# Substitutions in a nanobody against a DUF2442 domain-containing protein

The surface covered by this nanobody lay on a DUF2442 domain-containing protein from Hyphomicrobiales. It comprised a hydrophobic patch of leucine, valine and phenylalanine side chains, bordered on one side by an arginine and a lysine, and on another by a strand carrying a tyrosine and an aspartate. Every structure and binding outcome described here was predicted by computer, and none was measured.

Target sequence: MKKLPRVATAEPVIHGVLKLIFLDGYEGVIDLRPLIARGKVFTWLQDPENFSGVRVDEYGHSISWTDESGYTLDFGADSLRRDCERQAEIHKLMVG

Starting nanobody: EVQLVESGGRLVRTGGSLRLSCAASGDTSGIDSMGWFRQAPGKEREVVAEIFFEGGPRWHADFVKGRFTISRDNAKNTVYLQMNSLKPEDTAVYYCAAAGDSLRGGDVDHWGQGTQVTVSS

Folding the sequences together gives this model.
């Protein structure tokens, strides 16, 4: 039976970049700086204190940020896992 | 030009589930977000959910949180709305929408023709 990804922890390594640890022990990094740089709905995450307020869902299905108005942006754990694995594979191919 | 084509709307029972699809065609390079609005008879169109790229980030309106989930498949240029625990209040025409920024904060650049969802008791 395939295990569905679940996030255990999400912590900033630097502003805009998260280290993720999944319940199965997988560790990955996701770079969100291009996203934050878009502005508009993402502008408030350009403040490092707001970015560091990322939360992991109670059961690990997603990570999210919620501003004071209740606006919540989230990423699903399965998508985060795929993105981490895709970026790691691309990086391996580019190392020279 | 960008064209958005919705599918999947139908009659379902209260408590039922339904998945809407929206396929985008044309030059989508200027699109940053896609998502769904709905319009019930006699009401204004309201944003339901928004997703910026495959895997997120995404947003769901409070009135559907925990019941509806938006997702996106970039390879197919398709956005989905998985609708669970449907209520009669969810009865509406559902419109796919796309924008060069956010559906919530700016003008929607492209609309689909809509797909009817009807939830019966």
């Amino acid at each position: 039976m395939k295990k569905l990804p679940r996030v255990a922890t999400a912590e900033p390594v630097i502003h805009g970049v998260l280290k993720l640890i999944f319940l199965d022990g997988y560790e990955g990094v996701i770079d969100l700086r291009p996203l934050i740089a878009r502005g508009k709905v993402f502008t408030w995450l350009q403040d490092p204190e707001n970015f560091s307020g990322v939360r992991v869902d109670e059961y690990g299905h997603s990570i999210s940020w919620t501003d004071e108005s209740g606006y919540t942006l989230d990423f699903g754990a399965d998508s985060l896992r795929r993105d981490c694995e895709r970026q790691a594979e691309i990086h391996k191919l580019m190392v020279g | 030009e960008v064209q958005l084509v919705e599918s999947g709307g139908r009659l379902v029972r209260t408590g039922g589930s339904l998945r809407l699809s929206c396929a985008a065609s044309g030059d989508t390079s200027g699109i940053d977000s896609m998502g769904w609005f709905r319009q019930a008879p006699g009401k204004e169109r309201e944003v339901v959910a928004e997703i910026f790229f495959e895997g997120g980030p995404r947003w769901h309106a409070d009135f559907v949180k925990g019941r509806f989930t938006i997702s996106r498949d970039n390879a197919k240029n398709t956005v989905y709305l998985q609708m669970n625990s449907l209520k009669p209040e969810d009865t509406a025409v559902y419109y796919c929408a796309a924008a060069g920024d956010s559906l919530r904060g700016g003008d929607v650049d492209h609309w689909g023709q809509g797909t009817q969802v009807t939830v019966s008791s």

Residues are numbered sequentially along each chain, without an antibody numbering scheme. At the start, the binder's CDR2 loop placed Phe52 and Pro57 on the hydrophobic patch and ran Arg58 and Trp59 along the strand. Asp32 in CDR1 paired with target Arg38, while CDR3 touched target Lys40, Val41 and Tyr71. Each round altered the best binder so far, called the parent sequence.

1. R104T replaced a CDR3 arginine that rested against target Tyr71. Computed binding went down, and the starting design remained the parent sequence. The variant could not be placed reliably on the target, which suggested that, with the surrounding residues as they then were, the long arginine helped to settle the pose.

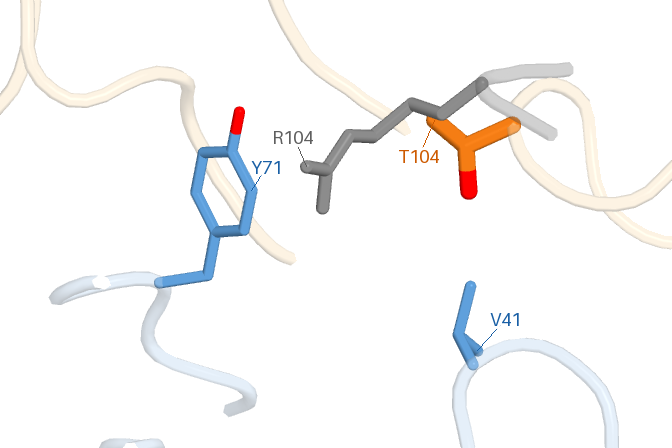
R104T near target Val41 and Tyr71, with the old side chain in gray, the new one in orange and target residues in blue. The close-ups each come from a single predicted structure, whose polar contacts are dashed; the text follows the consensus of the predictions, so the two can differ.

2. G56D added a side chain to a CDR2 glycine that only grazed target Asp74 and Phe75. The predicted effect was positive, and the substitution was carried forward. Binder Asp56 formed a salt bridge with target Arg82, so the gain probably came from giving a basic residue on the target an acidic partner.

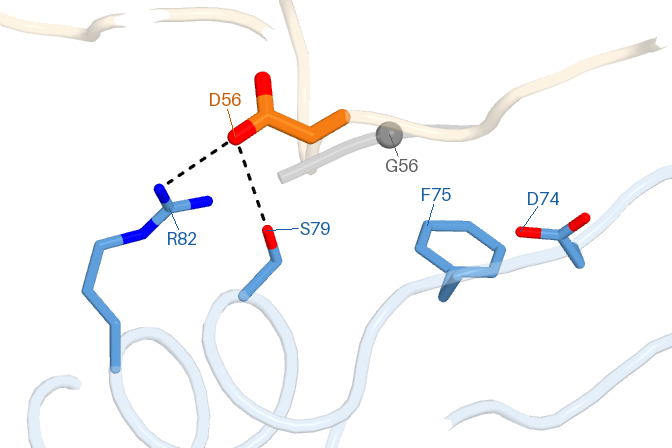
G56D beside target Asp74, Phe75, Ser79 and Arg82.

3. D101N neutralized a CDR3 aspartate that lay against target Lys40 and formed a salt bridge with it. The substitution was predicted to be harmless but offered no gain, so it was not kept. Binder Asn101 still touched the lysine without the ionic bond, implying that this charge pair contributed little.

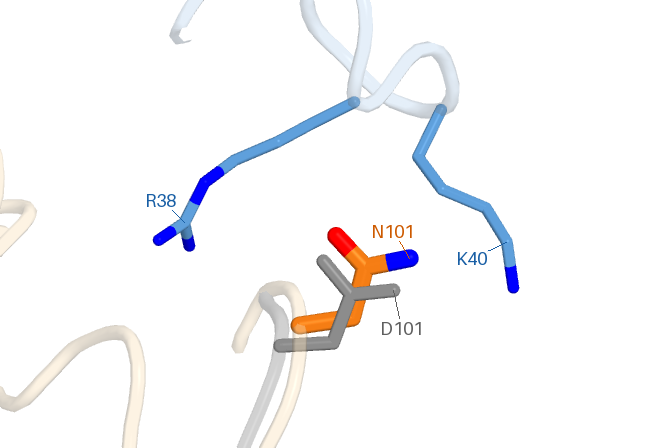
D101N with target Arg38 and Lys40.

4. D32I/R58S changed two charged residues. Binder Asp32 had a salt bridge with target Arg38, and binder Arg58 held target Asp74 through packing, a salt bridge and a backbone hydrogen bond. The modelled interaction became much weaker, and the pair was discarded. No dependable pose emerged. Removing two salt bridges was a plausible cause, although their separate costs could not be told apart.

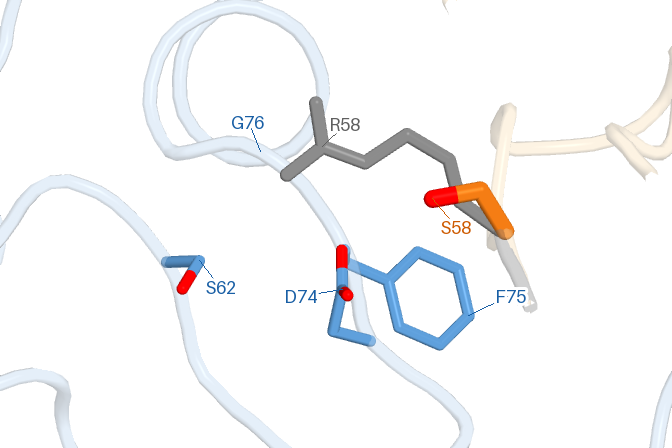
R58S near target Ser62, Asp74 and Phe75, with the variant superimposed on the parent's pose.

5. G55L/W59Y altered a CDR2 glycine that skimmed target Phe75, Ser79, Arg82 and Asp83, and a tryptophan lying on target Tyr71 and Thr72. Computed binding went up, and both substitutions entered the parent sequence. Binder Leu55 packed against target Phe75 and Asp83, while binder Tyr59 kept the contact with target Tyr71. The leucine may have buried surface that glycine left open, but it was not tested alone.

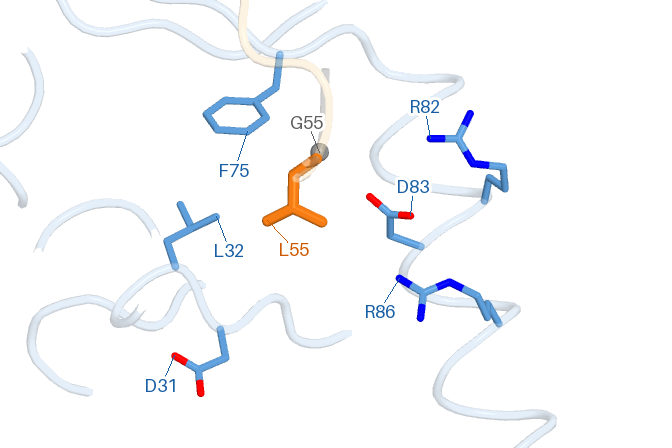
G55L among target Leu32, Phe75, Arg82 and Asp83.

6. R58N/R104G removed two binder arginines, the first paired with target Asp74 and the second touching target Tyr71. The combination was predicted to weaken binding and was dropped. Binder Asn58 retained only the backbone hydrogen bond, and Gly104 scarcely reached target Val41. New hydrogen bonds, from binder Tyr59 to target Asp67 and from binder His60 to target Thr72, apparently did not make up for the lost side-chain contacts.

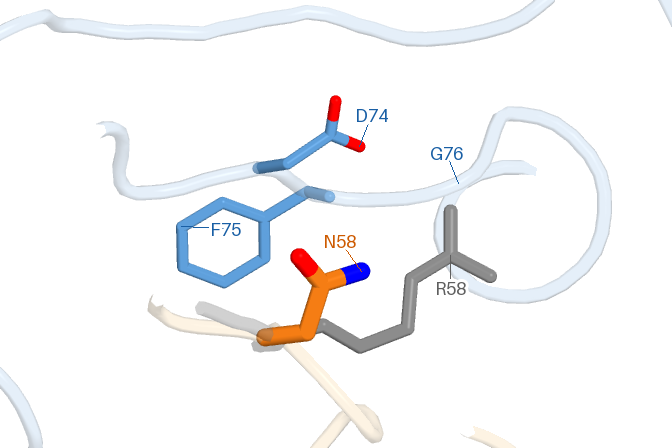
R58N beside target Asp74, Phe75 and Gly76.

7. Y59W restored the original tryptophan where the binder's tyrosine leaned on target Tyr71. Computed binding stayed about level, and the parent sequence kept its tyrosine. Tryptophan made the same contact, so either aromatic ring seemed adequate. This pointed to G55L as the likelier source of the gain in round 5.

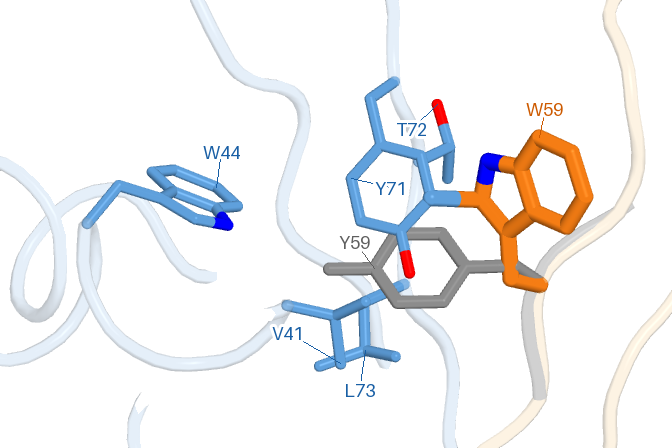
Y59W with target Val41, Tyr71, Thr72 and Leu73.

8. E54I/P57W replaced a CDR2 glutamate paired with target Arg38 and a proline seated on target Leu35, Phe42 and Phe75. The predicted effect was strongly negative, and neither was kept. Binder Ile54 touched target Leu35, and Trp57 added target Leu32 to the proline's contacts. However, the pose shifted, and the side chain of binder Arg58 left target Asp74 for Asp78. The bulky tryptophan may have displaced the loop, with the loss of the glutamate's salt bridge adding to the cost.

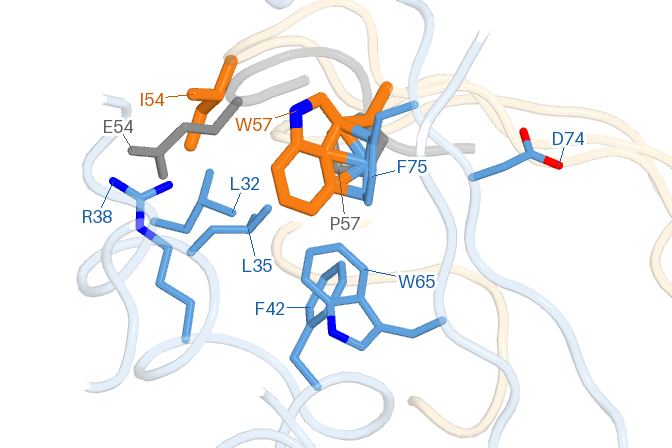
E54I/P57W among target Leu32, Leu35, Arg38, Phe42 and Phe75.

9. F52V/R104T shortened a CDR2 phenylalanine that covered target Val41 and Phe42, along with the CDR3 arginine on target Tyr71. The modelled interaction became much stronger, and this variant became the parent sequence. Binder Val52 stayed on target Phe42, and Thr104 now met target Val41. The binder's framework also joined in: His60 made a backbone hydrogen bond with target Thr72, Ala61 touched target Tyr71, and Asp62 touched target Gly70. Since R104T alone had been unfavorable in round 1, its effect seemed to depend on context, perhaps on room left by the smaller valine.

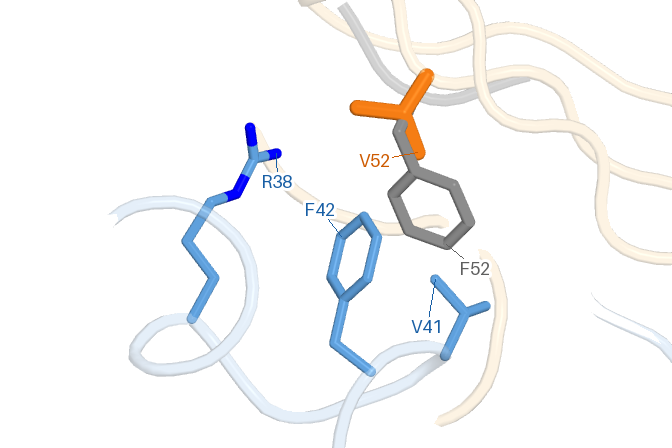
F52V near target Arg38, Val41 and Phe42.

10. E54M exchanged the binder glutamate that contacted target Leu35 and formed a salt bridge with target Arg38. It was predicted to be harmful and was set aside. Methionine preserved the leucine contact but could not pair with the arginine, suggesting that charge mattered here beyond simple packing.

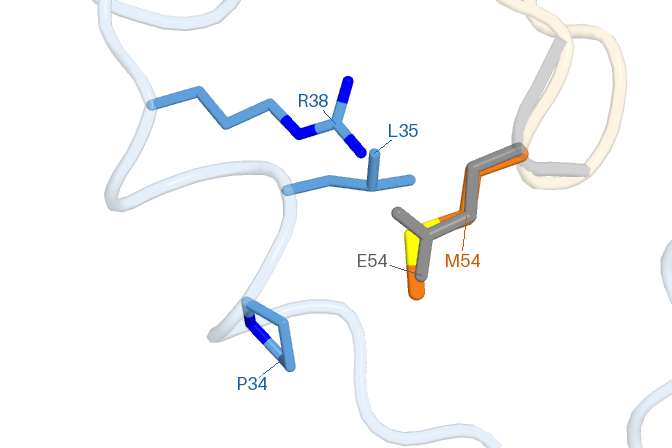
E54M beside target Pro34, Leu35 and Arg38.

11. P57L/G105Y changed the binder proline on target Phe42 and Phe75, and a CDR3 glycine at the fringe of target Lys40. Computed binding fell sharply, leaving the parent sequence unchanged. The variant had no well-defined position on the target. Either larger side chain could have crowded the interface, and replacing proline or glycine can also change a loop's preferred shape.

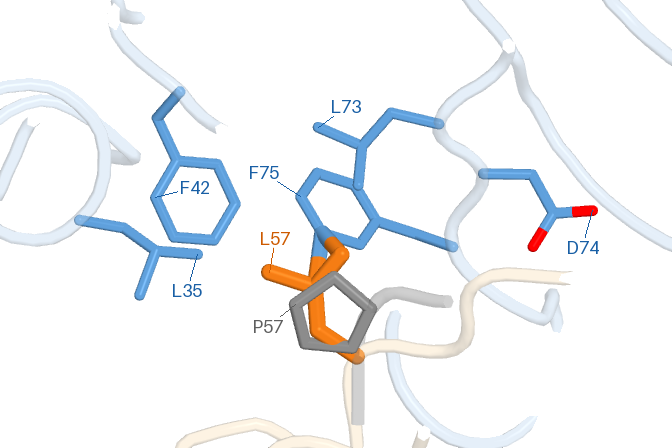
P57L with target Leu35, Phe42, Leu73 and Phe75.

12. P57R put arginine in place of that same proline, which sat against the two target phenylalanines. The substitution was predicted to weaken binding greatly and was rejected. No trustworthy pose was found. A long, charged side chain was probably a poor match for a hydrophobic site that had accommodated a compact, rigid ring.

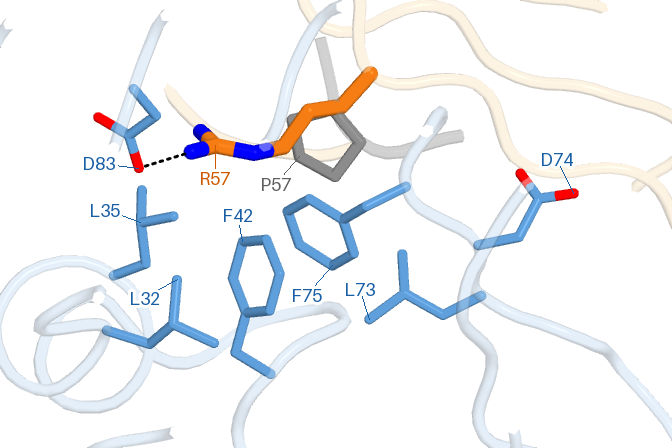
P57R among target Leu32, Leu35, Phe42 and Phe75.

13. D56K/G106Q altered two lightly engaged binder residues. By now Asp56 only brushed target Asp74 and Ser79, and Gly106 made marginal contact with target Lys40. The modelled interaction weakened markedly, so both substitutions were dropped. Binder Lys56 kept the same faint contacts, Gln106 found no lasting partner, and Asp107 gained a salt bridge with target Lys40. These contacts did not explain the loss, though a positive charge near target Arg82 may have been unfavorable.

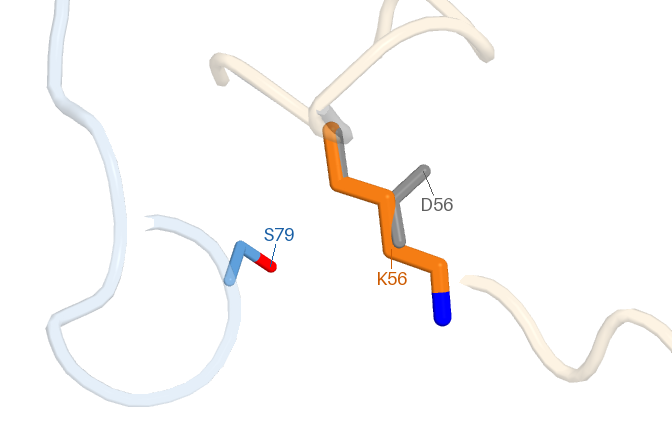
D56K near target Ser79.

14. G106L changed only the CDR3 glycine that grazed target Lys40. Computed binding went down, and the glycine was retained. Leucine made no consistent contact with the target, leaving the cause unclear. One possibility was that the loop needed the backbone freedom of glycine.

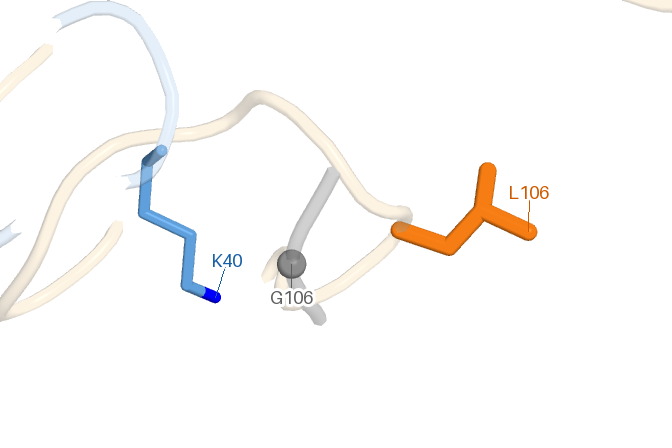
G106L beside target Lys40.

15. E54F/R58N replaced the binder glutamate on target Leu35 and Arg38, and the binder arginine on target Asp74. The pair was predicted to be very harmful and went no further. It yielded no reliable arrangement of the complex. As in round 4, two salt-bridging side chains had gone together, which probably deprived the binder of charges that oriented it.

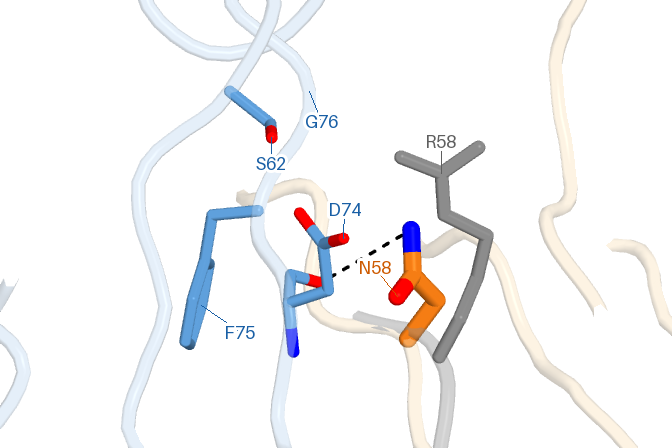
R58N with target Ser62, Asp74, Phe75 and Gly76.

16. P57V/D101Y exchanged the binder proline on target Phe42 and Phe75, and the aspartate paired with target Lys40. The predicted effect was large and negative, so the parent sequence stood. Binder Val57 touched both phenylalanines and target Leu73. Binder Tyr101 lay against target Arg38 and Lys40 and hydrogen-bonded to the backbone of target Gly39. Its predecessor's salt bridge was gone, however, and binder Leu55 lost contact with target Leu35. The new contacts may have come at the expense of how CDR2 sat.

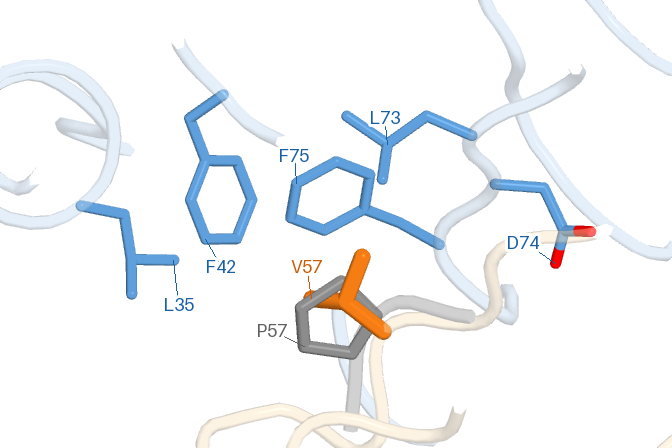
P57V near target Leu35, Phe42, Leu73 and Phe75.

17. V52L/P57R enlarged the binder valine on target Phe42 and replaced the proline on target Phe42 and Phe75. Computed binding dropped steeply, and the variant was discarded. Its placement on the target was uncertain. P57R alone had behaved similarly and could account for the result, so little could be learned about the leucine.

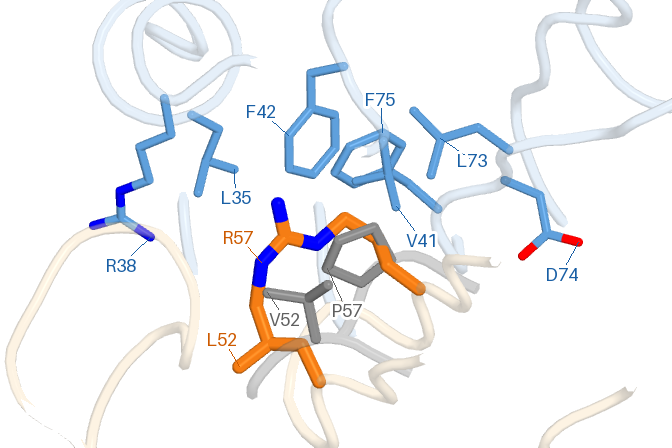
V52L/P57R among target Leu35, Val41, Phe42 and Phe75.

18. R58K swapped one basic residue for another where the binder's arginine engaged target Asp74 through both backbone and side chain. The modelled interaction got weaker, and arginine stayed. Lysine preserved the backbone hydrogen bond but lost the packing and the salt bridge. Positive charge alone seemed insufficient, perhaps because the contact required arginine's reach and flat guanidinium group.

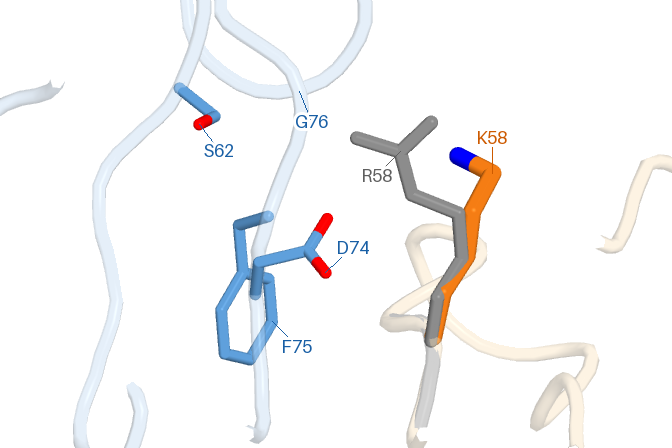
R58K beside target Ser62, Asp74, Phe75 and Gly76.

19. P57V, this time alone, replaced the binder proline resting on target Phe42 and Phe75. It was predicted to weaken binding and was not adopted. Valine kept both contacts and added target Leu73, so lost packing partners were not the explanation. Proline's ring more likely held CDR2 in a favorable shape. The larger loss in round 16 suggested that D101Y had carried an additional cost.

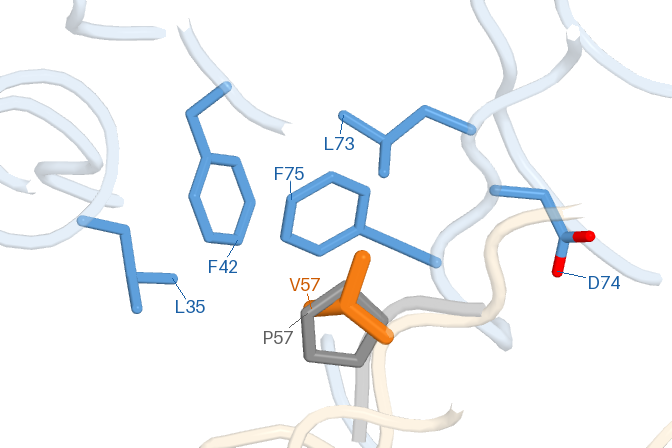
P57V with target Leu35, Phe42, Leu73 and Phe75.

The best design overall was the one from round 9, carrying F52V/G55L/G56D/W59Y/R104T. Its computed binding was far stronger than that of the starting nanobody, and its interface was predicted with confidence.

Final nanobody: EVQLVESGGRLVRTGGSLRLSCAASGDTSGIDSMGWFRQAPGKEREVVAEIVFELDPRYHADFVKGRFTISRDNAKNTVYLQMNSLKPEDTAVYYCAAAGDSLTGGDVDHWGQGTQVTVSS

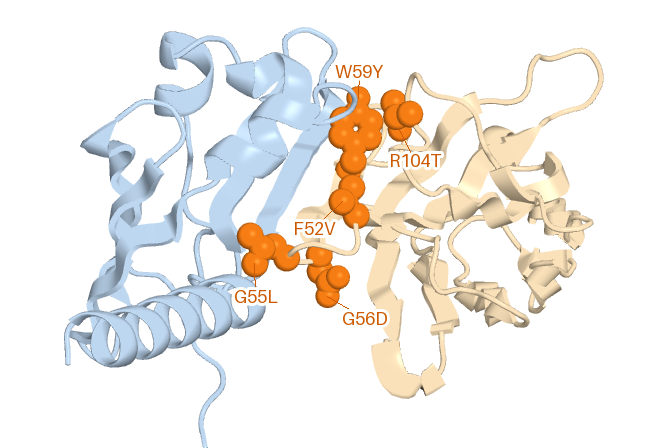
The final complex, with the target in pale blue, the binder in pale orange and the side chains that differ from the start as orange spheres.

Against this target, the predictions favored an interface carried by CDR2. The hydrophobic patch was best served by binder Pro57 on target Phe42 and Phe75, a leucine at binder position 55 reaching target Leu35 and Phe75, and a small valine at 52 in combination with threonine at 104. Along the target's strand, the models favored an aromatic residue, tyrosine or tryptophan, at binder position 59, with backbone hydrogen bonds from binder Arg58 and His60 to target Asp74 and Thr72.

Around this core, the predictions favored complementary charges: arginine specifically at binder position 58 for target Asp74, and glutamate at 54 for target Arg38. Binder Asp32 shared that arginine but was never tested alone. Aspartate was preferred at binder position 56, although its salt bridge did not persist, while position 101 tolerated a neutral asparagine. The changes to avoid, according to the models, were replacing binder Pro57, removing the charges at 54 or 58, and putting a large side chain at 106. Lysine at 56 and tyrosine at 101 or 105 were also suspect, though each appeared only alongside another substitution.